The target was a ParB/Sulfiredoxin domain-containing protein from Actinomycetota, and the site was a mostly helical surface with small contributions from a loop and a strand.

Target sequence: MKVRWAKDPQPHDYPAAASYLALLGSGVDAERLVGVLARAPIVFHPAKDLLRASRLGLLPATDPYVAKDLKRIRKGKELSPVLLLRGNLLGVSLQILDGYHRVCASYHLSDDTPVSAQIVSLDDDPAPEPHS

The binder was a nanobody (VHH), starting from this sequence: EVQLLESGGGEVQPGGSLRLSCAASGFALSSSWTSWYRQAPGKQREWVSTIGPSGVTLYAESVKGRFTISRDNAKNTLYLQMSSLRAEDTAVYYCAKEEITAGPYGYYPGDDYWGQGTLVTVKP

Structure prediction before any mutation:
């Protein structure tokens, strides 16, 4: 009845996060941010807080990807940590770079289910300077 | 046609080193996410390491500090340098081109392309 969280991501989690990050703009060094993210410590946040901070809706338990994660949880299988980009107070919400359906599956167990995550901020990855 | 051909496996003593190679064709390593996986007898395939298009490297915790992923873009060849080998590293090692597919909630796994594998045996 509780989620077991893996220590390592699934192999495609970081490339998926990089693909999402690349959409945010030409100034975002997606691969460098993914490198920072992969070395970030694991933190835990309630599923409800992640959905609220990201302004994403709760997908139903019948969603095929949510249902797959719920089945893994019921079988005692591990889920990989979710990957996050911190938002800002100027209107950019938390970004769930990978793991939205894992957050939703966790919420369906309980809205305060702790979700294992790695999080990065844009300022953890200073852009290359035009001068040295 | 995407193809991946692994080589360099063999028997090695504990603490030893090996370098695996994966010759890629049908795509450029410099524009892809590519990985090494391994499968020990009776176990599920597990991720080992990944390299991104611009060279970012990622490692499973069990191999950090012992394994190094790299590539030669001119030869279109992926490498895994393994050192400080242990009995638990015994497995068939595969290279893979990671595929991701856009979906309604972001990006998801696609149908990855795989090599045939190369056996690494670390003697007891």
């Amino acid at each position: 009845m509780k989620v077991r969280w893996a220590k390592d991501p699934q192999p495609h989690d970081y490339p998926a996060a990089a693909s999402y990050l690349a959409l945010l703009g030409s100034g975002v060094d997606a691969e460098r941010l993914v490198g920072v993210l992969a070395r970030a410590p694991i933190v835990f946040h309630p599923a409800k807080d992640l959905l609220r901070a990201s302004r994403l809706g709760l997908l139903p338990a019948t969603d095929p990807y949510v249902a797959k994660d719920l089945k893994r949880i019921r079988k005692g299988k591990e889920l990989s940590p979710v990957l996050l980009l911190r938002g800002n107070l100027l209107g950019v919400s938390l970004q769930i770079l990978d793991g939205y359906h894992r957050v939703c599956a966790s919420y369906h167990l309980s809205d305060d289910t702790p979700v294992s995550a790695q999080i990065v901020s844009l300022d953890d990855d200073p852009a290359p300077e035009p001068h040295s | 046609e995407v193809q991946l051909l692994e080589s360099g496996g063999g028997e090695v003593q504990p603490g030893g080193s090996l370098r695996l190679s994966c010759a890629a064709s049908g795509f450029a390593l410099s524009s892809s996410w590519t990985s090494w996986y391994r499968q020990a007898p009776g176990k599920q395939r597990e991720w080992v390491s990944t390299i991104g298009p611009s060279g970012v490297t990622l490692y499973a915790e069990s191999v950090k500090g012992r394994f190094t992923i790299s590539r030669d873009n001119a030869k279109n060849t992926l490498y895994l340098q393994m050192s400080s080998l242990r009995a638990e590293d015994t497995a068939v090692y595969y290279c893979a081109k990671e595929e991701i597919t856009a979906g309604p909630y972001g990006y998801y796994p696609g149908d990855d392309y795989w090599g045939q594998g190369t056996l690494v045996t670390v003697k007891p």

Numbering is sequential along each chain, not an antibody scheme, and every edit is on the binder. All structures and changes in binding were computed, and none was checked by measurement. Each variant was built on and compared with the best design so far, which I'll call the reference.

The first edit was Y108E in CDR3, where the tyrosine lay against target Y65 and H101. When it was applied, predicted contact with the target persisted about unchanged, so the starting design remained the reference. The glutamate still reached Y65 but lost H101, suggesting that the ring was dispensable in this setting.

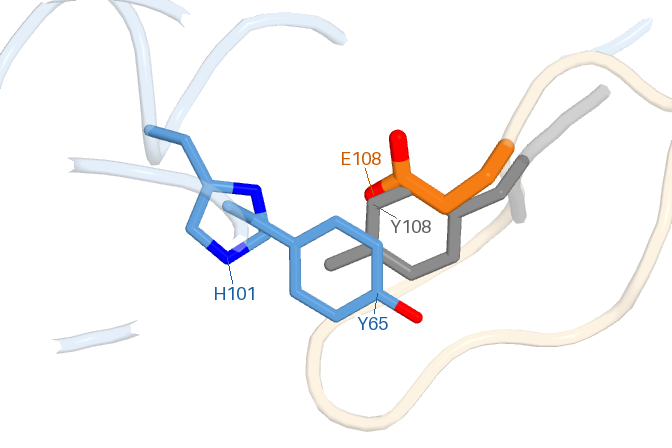
Y108E beside target Y65 and H101, with the old side chain gray, the new one orange and target residues blue. Dashes in these pictures mark polar contacts in a single prediction; some don't hold up in repeat predictions, and the text doesn't count them.

I100T put a small polar side chain in place of a CDR3 isoleucine that touched target P15. With it, the modelled grip was about the same, and the edit was left behind. Threonine met target P15 and A16, while target E31 gained a backbone hydrogen bond with binder G55 and lost contact with binder P53. Being branched like isoleucine probably helped threonine stand in.

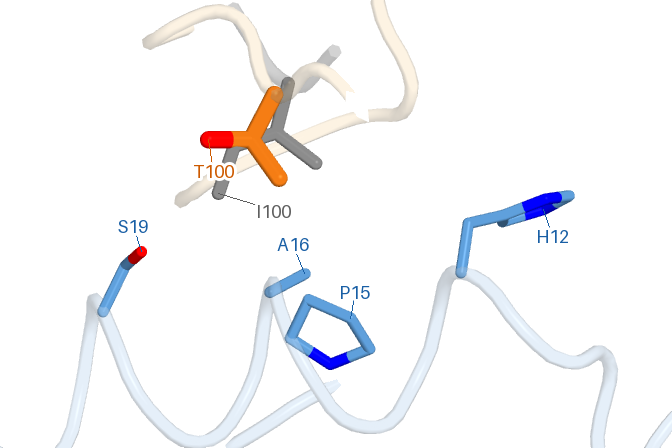
I100T with target H12, P15, A16 and S19.

P109L replaced a CDR3 proline resting on target H12. Introducing it lowered predicted binding. Leucine still touched H12, so the contacts did not explain the drop, though proline's restricted backbone may have helped shape the loop.

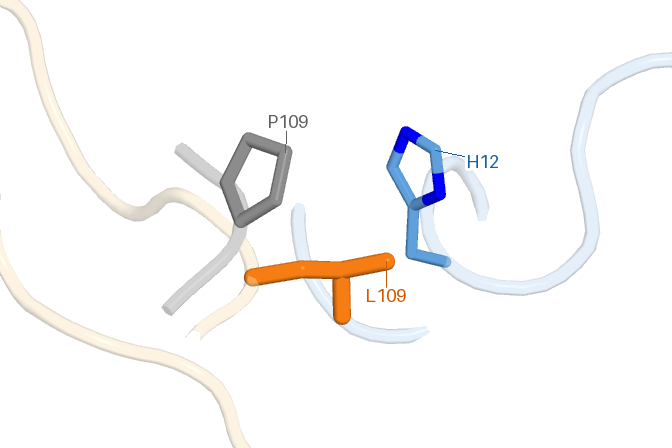
P109L next to target H12.

In CDR2, P53N changed a proline that sat against target E31. When it was applied, the computed interaction weakened. Asparagine traded that packing for a backbone hydrogen bond to E31, and binder W33 picked up target Y14. Those changes offered no clear reason for the loss.

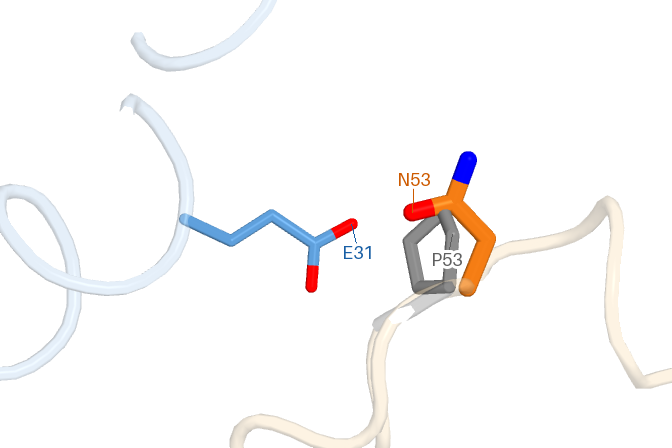
P53N next to target E31.

The next variant combined P53L and L58I in CDR2 with Y107L in CDR3. On the target, the proline had touched E31, the leucine Y14, and the tyrosine A16, S19, Y20 and L23. With these edits, the binder was predicted to grip worse. It could not be placed reliably, so its new contacts were unknown. Losing the broad tyrosine ring was one plausible cause, but no edit was isolated.

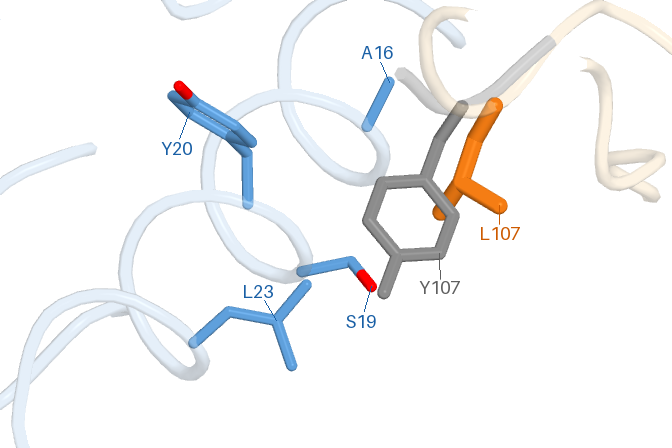
Y107L with target A16, S19, Y20 and L23.

W33D in CDR1 came together with Y107N and P109Q. The tryptophan had covered target P15, A18 and E31, the tyrosine the patch around target S19, and the proline target H12. Introducing the three lowered predicted binding sharply, and no dependable bound arrangement emerged. Exchanging rings for polar side chains likely removed much of the surface that could be buried against the target.

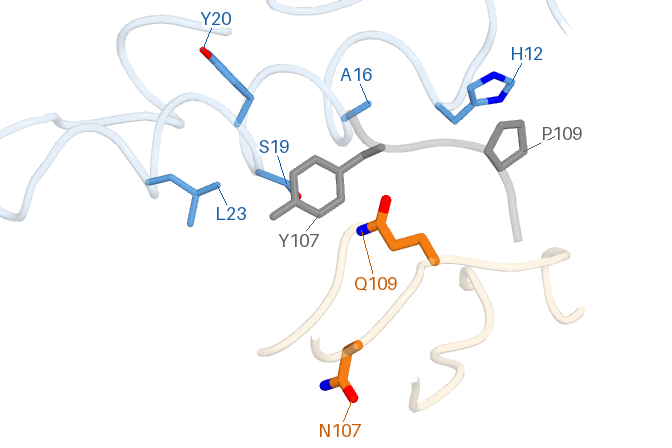
Y107N and P109Q, laid onto the earlier design's pose, with target H12, A16, S19, Y20 and L23.

E98L changed a CDR3 glutamate that only grazed target P11. When it was applied, predicted contact with the target strengthened greatly, and this variant became the reference. Leucine settled against target P11 and H12, and binder D112 gained a hydrogen bond to H12. A carboxylate is costly to strip of water, so a nonpolar side chain probably suited these two rings much better.

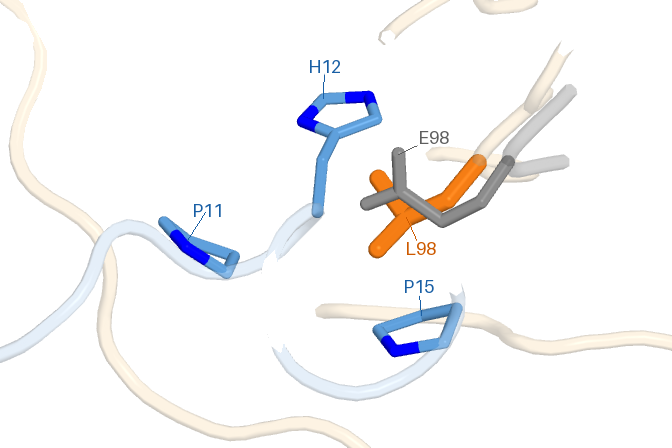
E98L with target P11, H12 and P15.

With L98 now in place, G52A added a methyl group to a CDR2 glycine that just brushed target E31. The modelled grip stayed about the same, and the edit was not kept. Alanine remained marginal to E31, although binder W33 gained contact with target Y14. There was apparently room for the methyl but little for it to do.

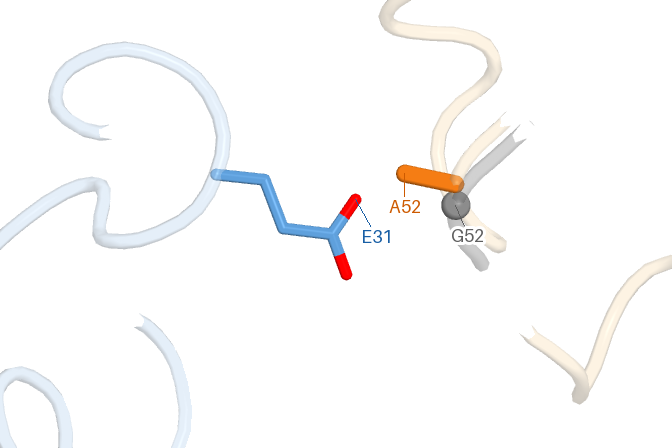
G52A near target E31.

P104L replaced a CDR3 proline that leaned on target Y65 in the reference. Introducing it left predicted binding intact, and the reference stood. Leucine found no consistent partner, which suggested that the proline's contact with Y65 contributed little.

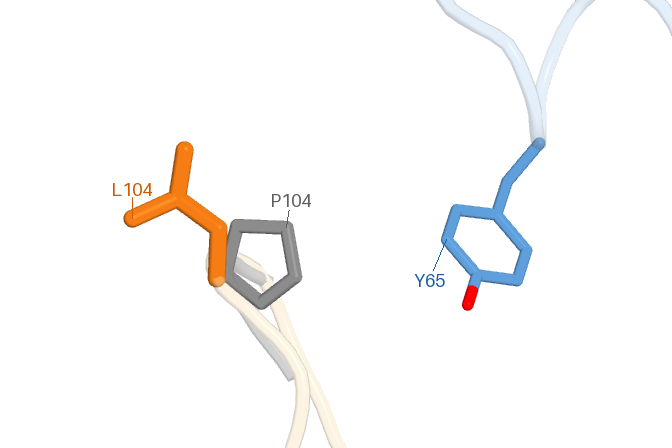
P104L near target Y65.

L58E put a charge where the CDR2 leucine met target Y14. When it was applied, the computed interaction weakened severely, and the binder no longer had a well-defined position. The likely reason was that glutamate gave up hydrophobic packing on the ring and brought a charge into a poorly solvated spot.

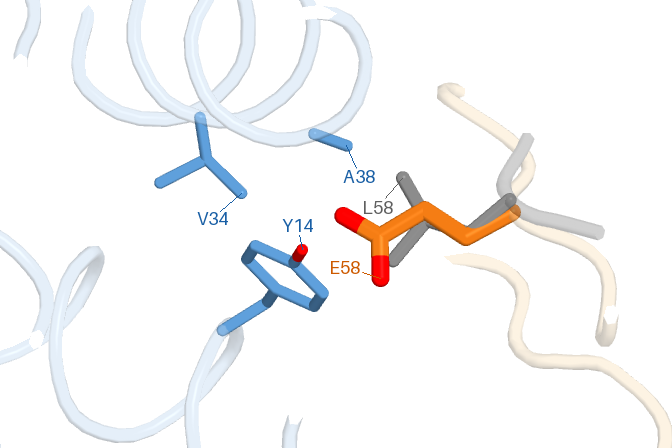
L58E with target Y14, V34 and A38.

P53R returned to the CDR2 proline beside target E31. With arginine there, the binder was predicted to grip about equally well, so proline stayed. Arginine formed a salt bridge and a backbone hydrogen bond with E31, while binder W33 gained a hydrogen bond to E31 and contact with target Y14. The cost of desolvating and ordering a long charged side chain may have cancelled those gains.

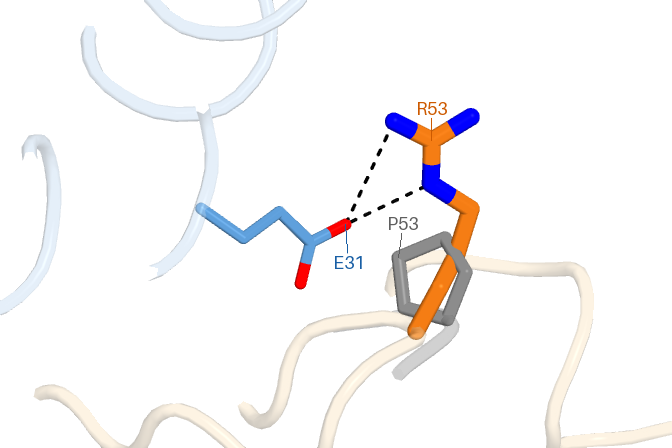
P53R beside target E31.

V56Q lengthened another CDR2 residue lying against target E31. Introducing it left computed binding about where it was, and it was not carried forward. Glutamine kept that contact, made a backbone hydrogen bond to E31 and reached target G35. These additions were perhaps too exposed to water to be worth much.

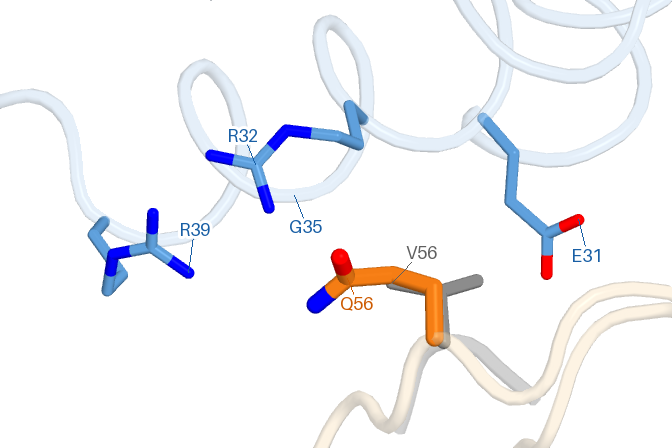
V56Q with target E31, R32, G35 and R39.

W33Y, Y107D and D112P were tried together. The tryptophan had touched target P15, A18 and E31, the tyrosine target A16, S19 and Y20, and the CDR3 aspartate had hydrogen-bonded to target H12. When they were applied, predicted binding weakened greatly, leaving no trustworthy model of the complex. Lost aromatic surface, a charge against the helix or a constrained loop could each have contributed.

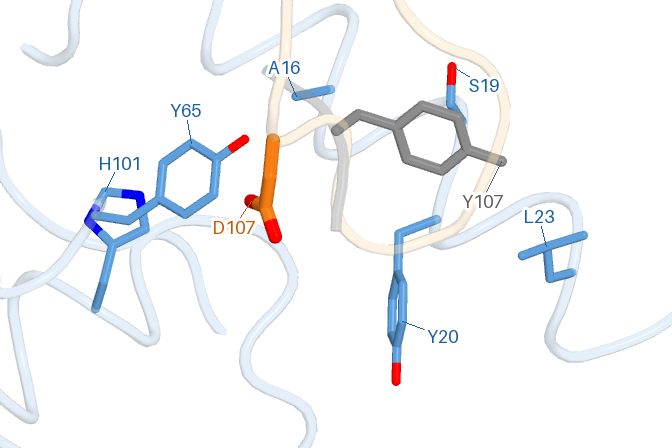
Y107D, laid onto the earlier design's pose, with target A16, S19, Y20, L23, Y65 and H101.

G103I gave a side chain to a CDR3 position that had no consistent target contact. With it, the modelled binder gripped better, making E98L plus G103I the reference. Isoleucine lay against target Y65 and H101. Binder P104 traded its Y65 contact for a backbone hydrogen bond to H101, binder Y108 let go of H101, and binder V56 gained a backbone hydrogen bond to target E31. Covering the two rings with hydrophobic bulk probably drove the gain.

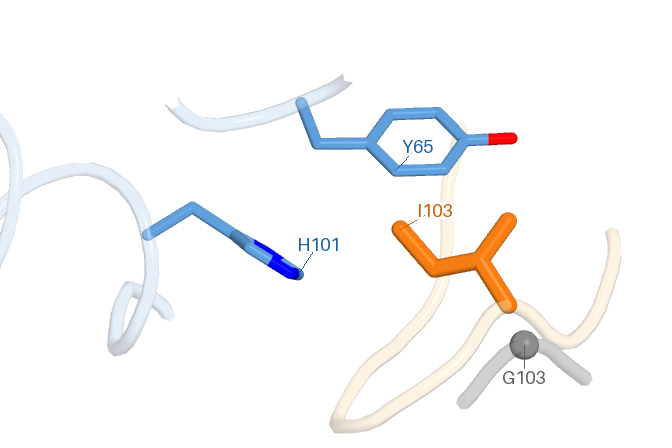
G103I with target Y65 and H101.

P104W, Y108M and D112L all fell in CDR3. The proline had made that backbone bond to target H101, the tyrosine had touched target Y65, and the aspartate had both packed against and hydrogen-bonded to target H12. Introducing them lowered predicted binding by a wide margin. Methionine kept Y65, but neither tryptophan nor leucine held a contact, and binder I103 lost H101. Loosening the hold on both histidines was a likely cause, though no single edit could be blamed.

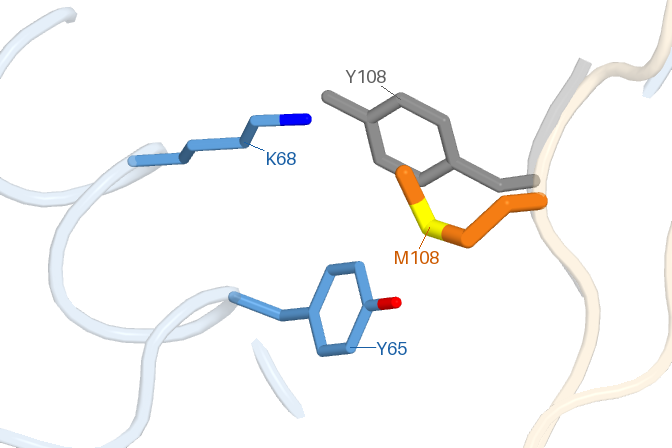
Y108M with target Y65 and K68.

Y108E was then tried on the current reference, where the tyrosine touched target Y65. When it was applied this time, the computed interaction weakened. Glutamate kept Y65 and formed a salt bridge with target K68, but binder L98 lost target P11 and binder I103 lost target H101. Neither binder side chain had been present when this edit was neutral, so disturbing their packing may explain the difference.

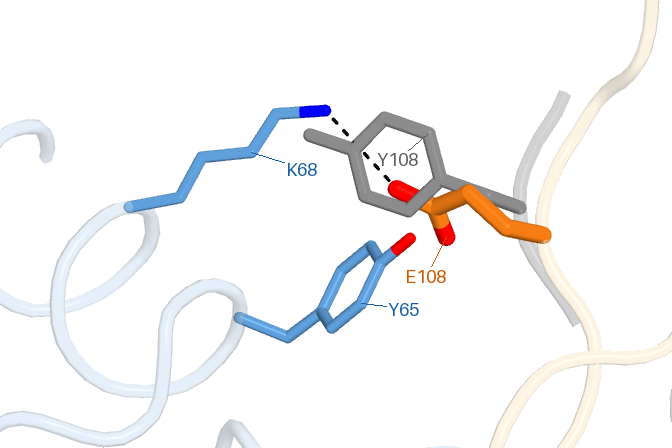
Y108E with target Y65 and K68.

Another variant combined S32A in CDR1, S54V in CDR2 and T101V in CDR3. Of these, only S54 had steadily engaged the target, touching E31 and hydrogen-bonding to it through both backbone and side chain. With the three edits, the predicted grip improved, and all joined the reference. Binder V54 lost the side-chain bond, kept the other E31 contacts and added target V28, while binder P53 lost E31. Binder A32 and V101 had no steady partners. The valine pairing at target V28 was the most visible explanation, but indirect help from the other edits could not be excluded.

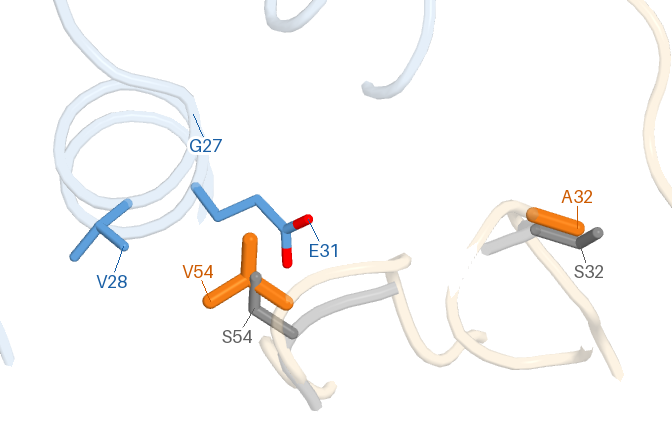
S54V and S32A with target G27, V28 and E31.

Y105W enlarged a CDR3 aromatic that rested on target L59 and Y100. Introducing it left predicted binding essentially intact, and tyrosine was retained. Tryptophan touched the same residues, so the smaller ring apparently covered that patch well enough.

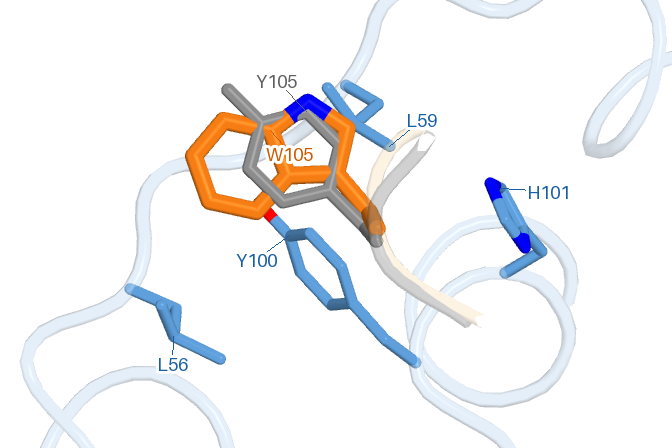
Y105W with target L56, L59, Y100 and H101.

The best design overall carried S32A, S54V, E98L, T101V and G103I. It was predicted to bind far better than the start, with a confidently modelled interface.

Final sequence: EVQLLESGGGEVQPGGSLRLSCAASGFALSSAWTSWYRQAPGKQREWVSTIGPVGVTLYAESVKGRFTISRDNAKNTLYLQMSSLRAEDTAVYYCAKLEIVAIPYGYYPGDDYWGQGTLVTVKP

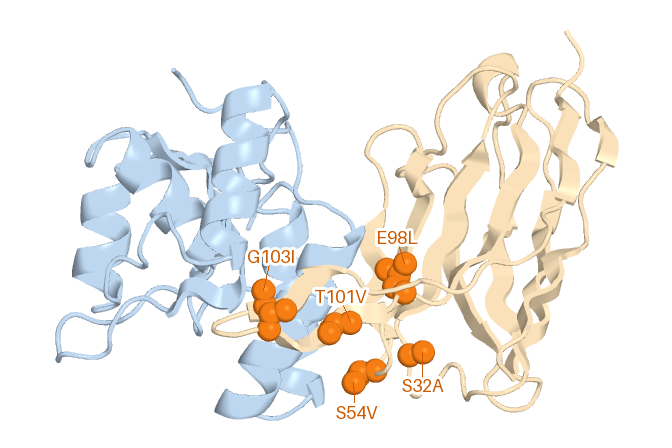
The whole final complex, with the target pale blue, the binder pale orange and side chains that differ from the start as orange spheres.

For this target, the predictions favored hydrophobic side chains against its ring-bearing residues. The clearest cases were binder L98 on target P11 and H12, binder I103 on target Y65 and H101, and binder L58 on target Y14 and neighboring V34. CDR2 held target E31 through backbone hydrogen bonds from positions 54 to 56, and valine at 54 added target V28, although it was tested only as part of a group.

The favored design also kept binder W33 on target P15, A18 and E31, framework W47 on target P11, binder Y107 on target A16 and S19, and binder D112 bonded to target H12, though their individual importance was never isolated. Binder positions 100, 104 and 105 each tolerated the single substitution tried.

The edits to avoid, by these predictions, were glutamate at binder position 58, leucine at 109, asparagine at 53, glutamate at 108 once L98 and I103 were present, and replacing several established contact residues at once. New salt bridges brought no predicted gain. The improvements came with nonpolar packing added at underused positions while the main contacts stayed in place.